# Designing a minibinder for a Lacinutrix DUF2147 domain-containing protein

Target: MSKYLLIFMLLISFSGNAQDIFGKWKTIDGQNNEAKSIVEIYERDGEVFGRIIDILNPENKKALCTNCEGEDYNKPVLGFELIKNLSKDGKYYKNGTIFDPEHGKKFKCRLMLTEDPDVLQVRGYVAFLYSTQYWQRVE

Starting binder, the first parent sequence: QEEEEYNNKDEVYIDEDFDELSEEEKKRILEVFEKELKKYEEKKKKKNSYSGYFLPFSLLASIAEKLQ

Here is the predicted structure of the unmutated complex.
């Protein structure tokens, strides 16, 4: 009797919530609230990265990073690893970068899962100025 | 309350740690910010200031270009 009760309690303790910031996120255009792309956020070697895995407007799926420098010049935007080298610091993931391949600009990056687990706060910084976006989890 | 704060407007804000910069650095950054903001607002008036195809960092990117 008691061993089955213990097994039952262990099974109940599994939460379906576990993803934190990891997974697939729609980037949202603030001018019209349209989803523009899908970014996947993942961990590699203890650090957090993100990659553009889809571009939702068919006209832009073959876009190239024409404003990029060096080896990234003319790389496809689709598949571009735009978020790099974040580490967890409390509720934040920071100390890494986010790159905007449309403008060819790199910013310091801070991510935070909001109180809504399906909404991610994304901040880019330059010279202690910042801009904020909110991305929506893909269900 | 939190739902009202989830807007995605292309706006730029001053971080708290900005005040730790020297007065010379603050002045330079604010001059660039003001100039780029005016250019951005003029571009929006022409109604072709679409924020691009996946990230709304247009204003921050123009500031970054001038600070580099």

All structures and binding changes here are computed predictions, not measurements.

## The binder's central loop and C-terminal helix

Problem: If built, would a mutant swapping leucine 55 to tyrosine and leucine 60 to isoleucine outbind the parent sequence?

Solution: Probably not; it is predicted to fall far short. Tyr55 leaves the target pocket of Thr27, Leu82, Asp100 and Trp135 for a spot near Asp29, while Ile60 loses target Gly124. Either change in packing could be responsible.

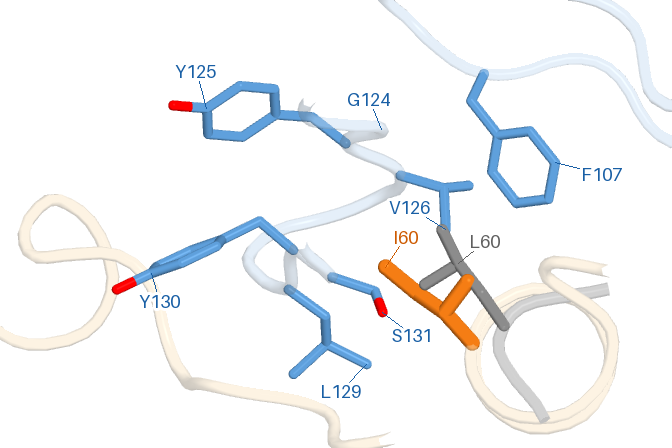
Leucine 60 to isoleucine near target Phe107, Gly124 and Val126, with the old side chain gray, the new orange and the target blue. Only one of the repeated predictions is pictured each time, with dashes for its possible hydrogen bonds; some don't hold up in repeat predictions, and the text doesn't count them.

Problem: Does swapping isoleucine 63 to tryptophan and alanine 64 to tyrosine reduce binding?

Solution: Yes, predicted binding drops sharply. The original residues rest against target Leu129 and Val126. Large rings may not fit there, but the mutant cannot be placed reliably enough to tell.

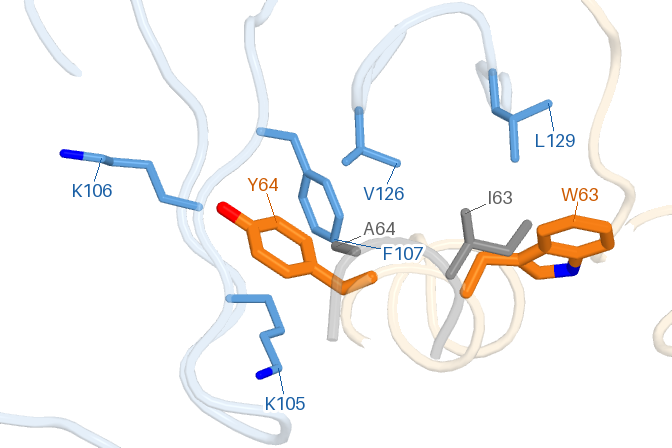
Isoleucine 63 to tryptophan and alanine 64 to tyrosine near target Val126 and Leu129.

Problem: Rank a mutant with glycine 52 to leucine and alanine 61 to asparagine against the parent sequence: which binds more strongly?

Solution: The parent sequence, as modelled. Leu52 makes backbone hydrogen bonds to target Asn60 and Glu102, and Asn61 bonds to target Asp100. However, binder Phe54 and Phe57 lose target Val77 and Ile98, so the polar gains may cost nonpolar packing.

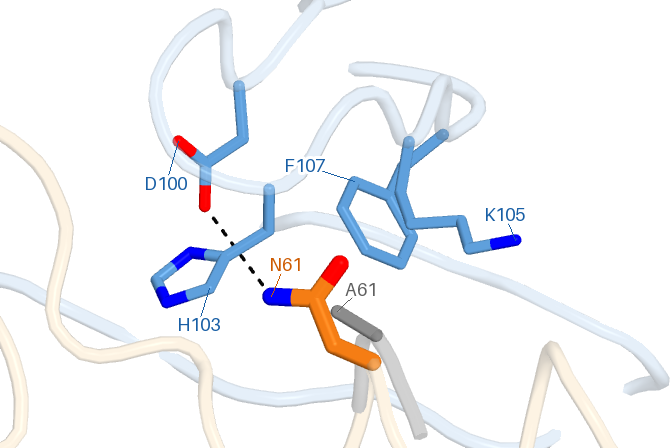
Alanine 61 to asparagine near target Asp100, His103 and Phe107.

Problem: Which binds more tightly, the parent sequence or a mutant with phenylalanine 57 to methionine and glutamate 65 to aspartate?

Solution: Neither; their predictions look equivalent. Met57 loses target Ile98 and Ser131 but keeps Phe107 and Gln133, and Asp65 preserves the salt bridge to target Lys105. A long nonpolar side chain and a shorter acid seem adequate substitutes.

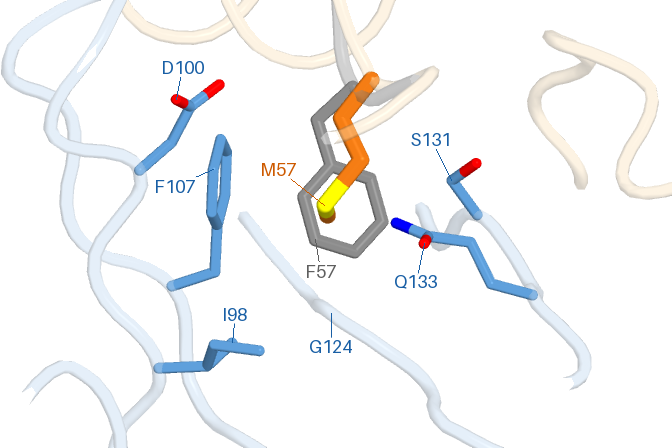
Phenylalanine 57 to methionine near target Ile98, Phe107 and Gln133.

Problem: Would swapping leucine 60 to tyrosine and isoleucine 63 to threonine beat the parent sequence?

Solution: Probably not; predicted binding is much weaker. Leu60 normally nestles between target Phe107 and the stretch from Gly124 to Ser131, with Ile63 on Leu129. The mutant's placement is uncertain, so crowding and lost nonpolar contact are only possibilities.

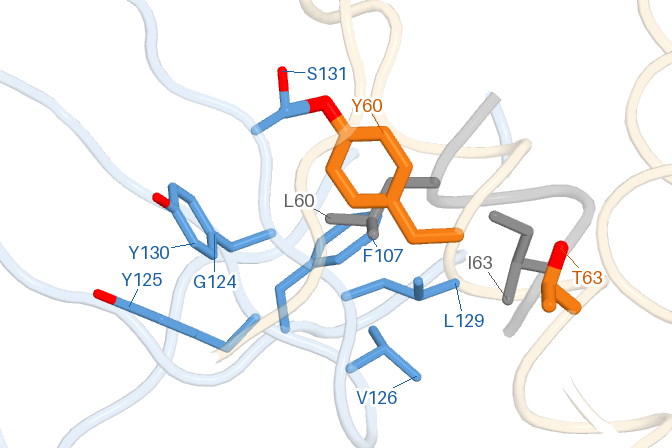
Leucine 60 to tyrosine and isoleucine 63 to threonine near target Phe107, Val126 and Leu129.

Problem: Does swapping asparagine 8 to serine and leucine 60 to lysine weaken binding?

Solution: Yes, greatly, by prediction. Ser8 loses the hydrogen bond to the backbone of target Tyr134. Lys60 bonds to target Ser131 but gives up Leu129 and Tyr130, and its charge probably suits this greasy site poorly.

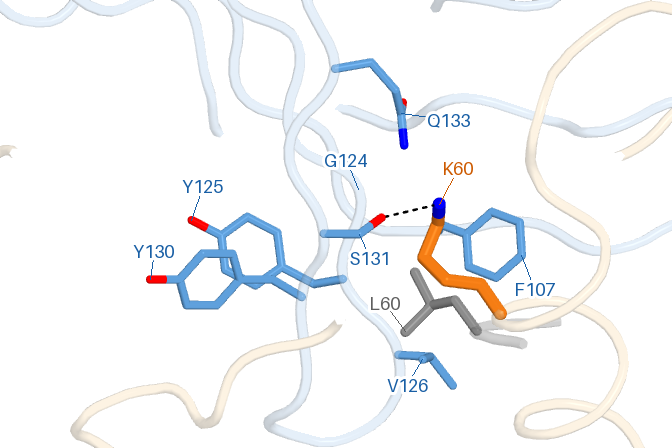
Leucine 60 to lysine near target Phe107, Val126 and Ser131.

Problem: How does a mutant with leucine 55 to glycine and proline 56 to asparagine rank against the parent sequence?

Solution: The mutant is predicted to bind more strongly and becomes the parent sequence. Both new residues only graze the target, but binder Phe54 moves into the pocket Leu55 vacates, and the backbones of binder Gly52 and Tyr53 bond to target Asn60 and Ser37. A more flexible loop plausibly allows this rearrangement.

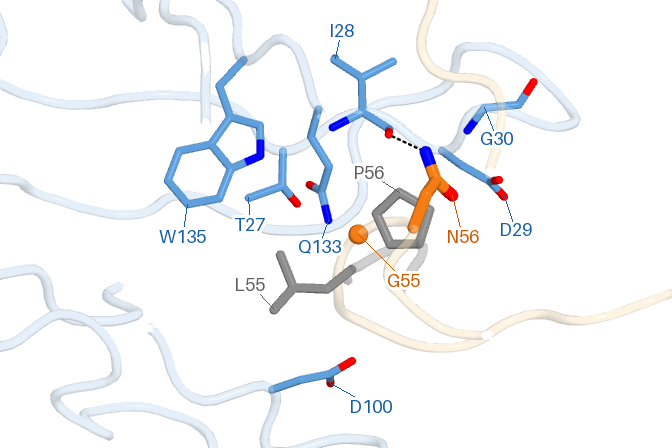
Leucine 55 to glycine and proline 56 to asparagine near target Thr27, Gln133 and Trp135.

## The binder's aromatic residues and N-terminal stretch

Problem: Compare a mutant carrying aspartate 15 to glutamate and phenylalanine 54 to arginine with the parent sequence: which binds more tightly?

Solution: The parent sequence is expected to. Glu15 keeps its backbone bond to target Phe128, but Arg54 abandons the pocket for a salt bridge with target Asp29. That ion pair probably cannot replace a buried ring.

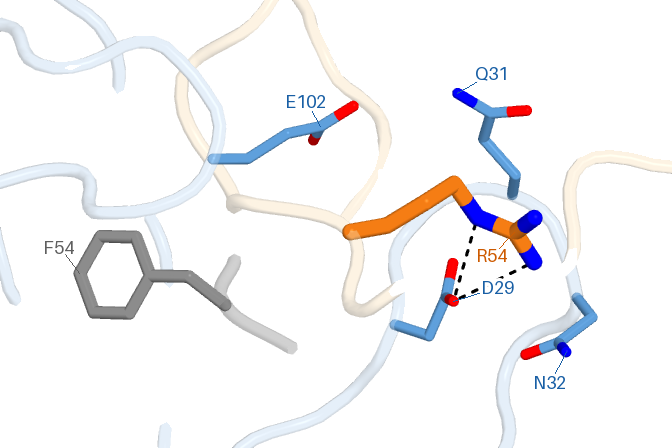
Phenylalanine 54 to arginine near target Asp29 and Gln31, with the old binder laid onto the new pose.

Problem: Would a mutant with isoleucine 29 to serine and phenylalanine 54 to glycine outbind the parent sequence?

Solution: Probably not; it falls far short in the prediction. Gly54 has no side chain for the pocket, and Ser29 trades target Ala127 and Leu129 for Phe128. Both swaps remove nonpolar bulk, and both may contribute.

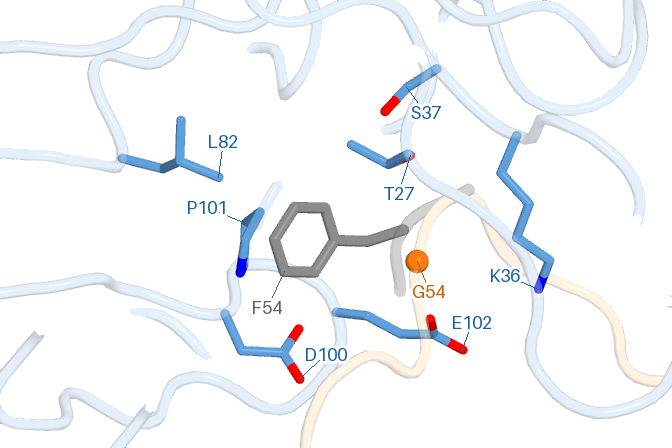
Phenylalanine 54 to glycine near target Thr27, Leu82 and Pro101.

Problem: Does swapping aspartate 15 to alanine and phenylalanine 57 to leucine reduce binding?

Solution: Yes, the computed loss is large. Ala15 keeps its contacts, whereas Leu57 retains target Asp100 and Phe107 but loses Ile98, Gly124, Ser131 and Gln133. Leucine may lack the reach of phenylalanine or methionine, though the lost charge at 15 could also matter.

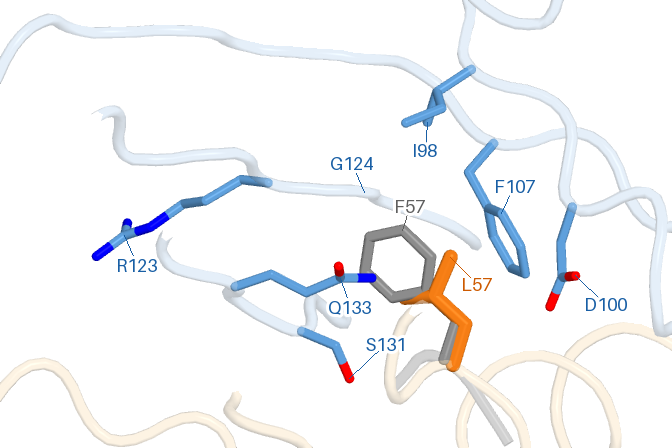
Phenylalanine 57 to leucine near target Phe107, Ser131 and Gln133.

Problem: Rank a mutant with tyrosine 6 to valine and valine 12 to histidine against the parent sequence: which is stronger?

Solution: The parent sequence, by prediction. Val6 loses the hydrogen bond to target Thr114 and the packing on Val119 and Tyr134, while His12 slips off target Leu129. Binder Asn8 also releases target Tyr134, suggesting that the whole stretch loosens.

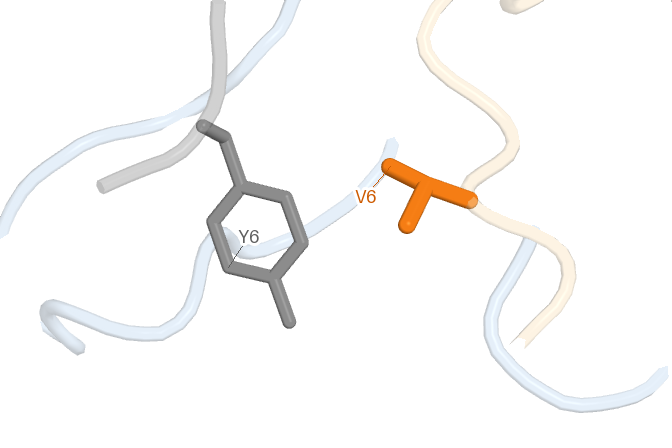
Tyrosine 6 to valine, with the old binder laid onto the new pose and no target residue near enough to draw.

Problem: Which binds more tightly, a mutant with phenylalanine 57 to lysine and glutamate 65 to glutamine, or the parent sequence?

Solution: The model favors the parent sequence. Lys57 holds only target Gln133, and Gln65 turns the salt bridge with target Lys105 into a hydrogen bond. Lost ring packing and lost charge pairing are both plausible costs.

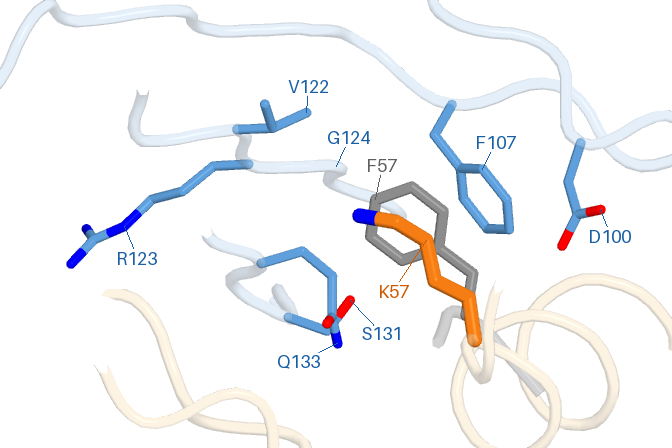
Phenylalanine 57 to lysine near target Phe107 and Gln133.

Problem: Would swapping glutamate 11 to aspartate and serine 51 to lysine improve on the parent sequence?

Solution: Probably not; predicted binding is weaker. Asp11 and Lys51 keep their backbone bonds to target Ser131 and Asn60, respectively, so the contacts do not explain the drop.

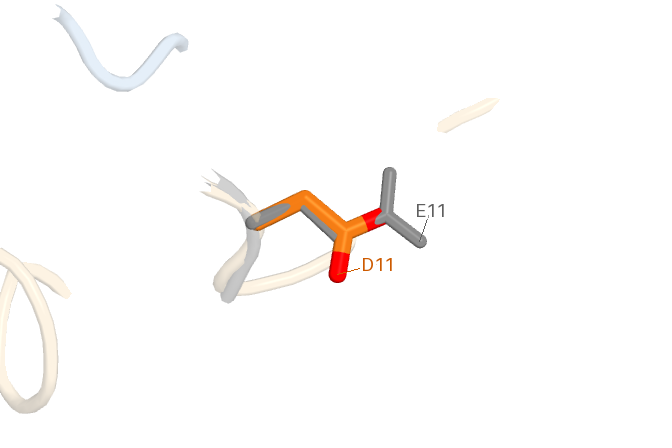
Glutamate 11 to aspartate, with no target residue near enough to draw.

Problem: Does swapping glutamine 1 to methionine and asparagine 48 to phenylalanine reduce binding?

Solution: No, predicted binding holds. Neither position touches the target consistently before or after, so the added nonpolar surface presumably has nothing to grip.

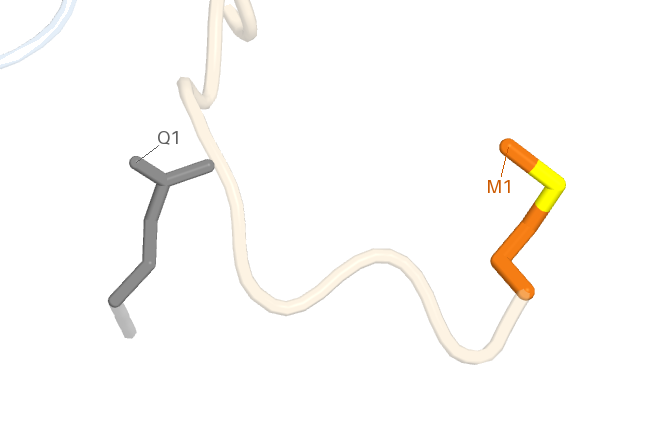
Glutamine 1 to methionine, with the old binder laid onto the new pose and no target residue near enough to draw.

Problem: How does a mutant with tyrosine 6 to histidine and alanine 61 to leucine rank against the parent sequence?

Solution: Far lower in predicted binding. His6 trades its hydrogen bond from target Thr114 to Glu115 and loses Val119. Leu61 reaches target Phe107, but binder Leu60 loses target Gly124, hinting that extra bulk displaces the helix.

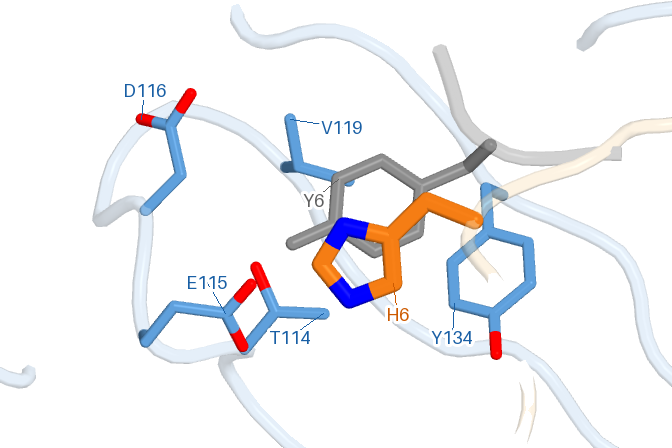
Tyrosine 6 to histidine near target Thr114, Glu115 and Val119.

## The target's Phe128 loop and the neighboring pockets

Problem: Compare the parent sequence with a mutant carrying aspartate 15 to methionine and phenylalanine 54 to tyrosine: which binds more tightly?

Solution: The parent sequence, as computed. Met15 adds target Tyr125, and Tyr54 stays in the pocket, while binder Leu60 loses target Gly124. Burying a hydroxyl may be costly, but the contacts give no clear cause.

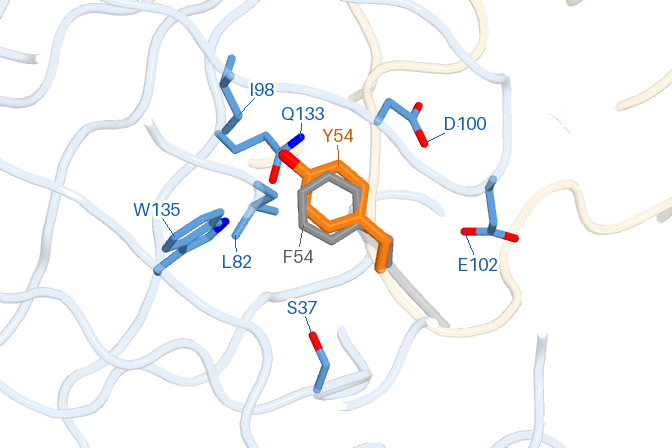
Phenylalanine 54 to tyrosine near target Leu82, Asp100 and Trp135.

Problem: If built, would a mutant with leucine 21 to tyrosine and lysine 43 to aspartate beat the parent sequence?

Solution: Most likely, yes; it is predicted to bind better and becomes the parent sequence. Tyr21 covers target Ala127 as well as Phe128, which gains binder Ile29 and Leu30 while losing Asp17. Fuller enclosure of that ring may explain the gain, although Asp43, with no lasting target contact, could help indirectly.

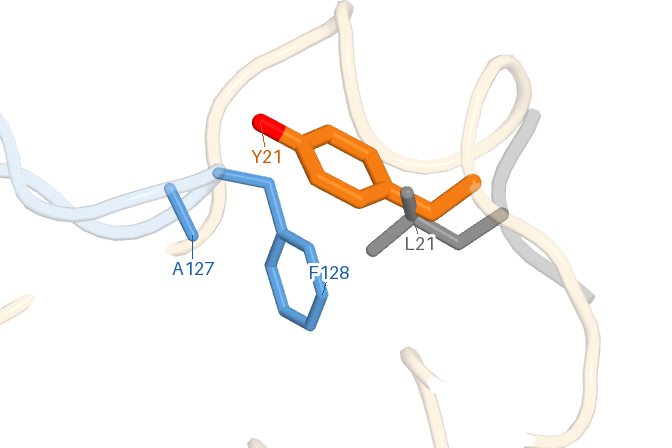
Leucine 21 to tyrosine near target Ala127 and Phe128.

Problem: Does swapping phenylalanine 18 to isoleucine and lysine 26 to arginine weaken binding?

Solution: No, modelled binding is about the same. Ile18 still lies against target Phe128, joined by Arg26 and binder Ile14. This cluster seems to accept different side chains that keep the ring covered.

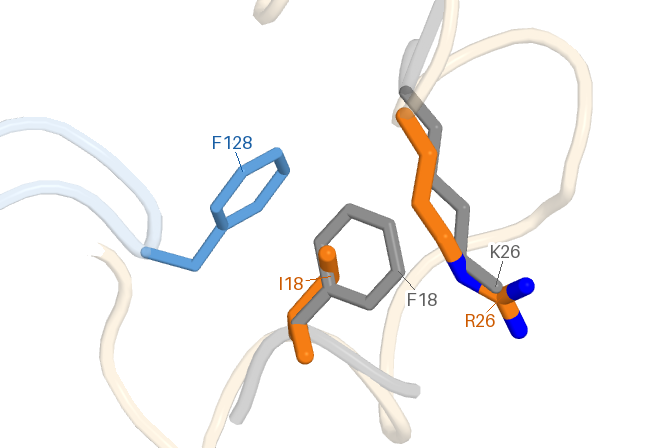
Phenylalanine 18 to isoleucine and lysine 26 to arginine near target Phe128.

Problem: Rank a mutant with phenylalanine 57 to arginine and leucine 67 to lysine against the parent sequence: which is stronger?

Solution: The parent sequence is predicted to be. Arg57 bonds to target Ser131 and the Val122 backbone but leaves Phe107. Lys67 gains target Val126 as binder Ala64 loses it. Hydrogen bonds again seem a poor exchange for nonpolar packing.

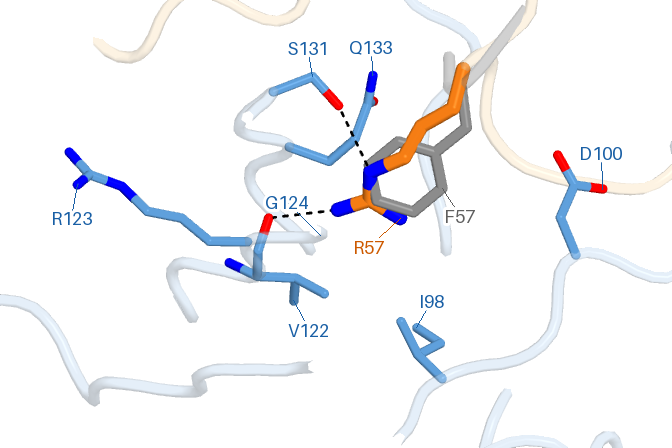
Phenylalanine 57 to arginine near target Val122, Ser131 and Gln133.

## What the target wants

The best design carries leucine 21 to tyrosine, lysine 43 to aspartate, leucine 55 to glycine and proline 56 to asparagine. It is predicted to bind far better than the start, with a confidently modelled interface.

Final binder: QEEEEYNNKDEVYIDEDFDEYSEEEKKRILEVFEKELKKYEEDKKKKNSYSGYFGNFSLLASIAEKLQ

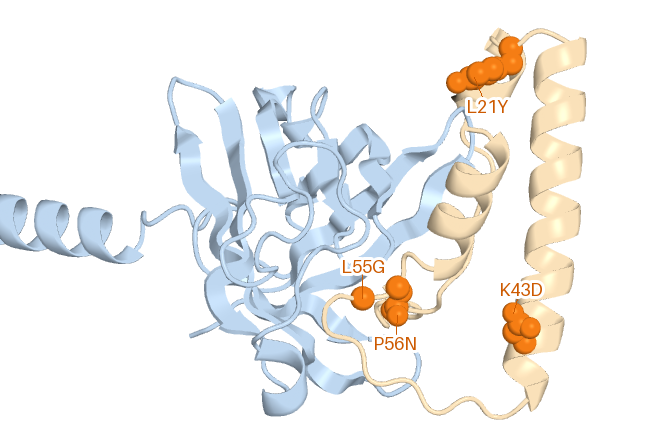
The whole final complex, with the target pale blue, the binder pale orange and the changed side chains as orange spheres.

Because every mutant pairs swaps, preferences at single positions are inferences. The predictions favor a nonpolar core: binder Phe54 in the pocket by target Leu82 and Trp135, phenylalanine or perhaps methionine at 57 against target Phe107, and Leu60 beside target Val126. Flexible Gly55 with Asn56 appears to help seat Phe54.

Around that core, they favor binder Tyr21 and nonpolar residues at 18, 29 and 30 enclosing target Phe128, Ile63 on target Leu129, and small residues at 61 and 64. Binder Tyr6 and Asn8 hold the region around target Tyr134, the backbone at binder 11, 13 and 15 pairs with target Ser131, Tyr130 and Phe128, and an acid at 65 meets target Lys105.

The predictions argue against positive charges at binder 54, 57 or 60, smaller side chains at 6 or 54, added bulk on the C-terminal helix's binding face, and hydrogen bonds gained at the expense of nonpolar packing.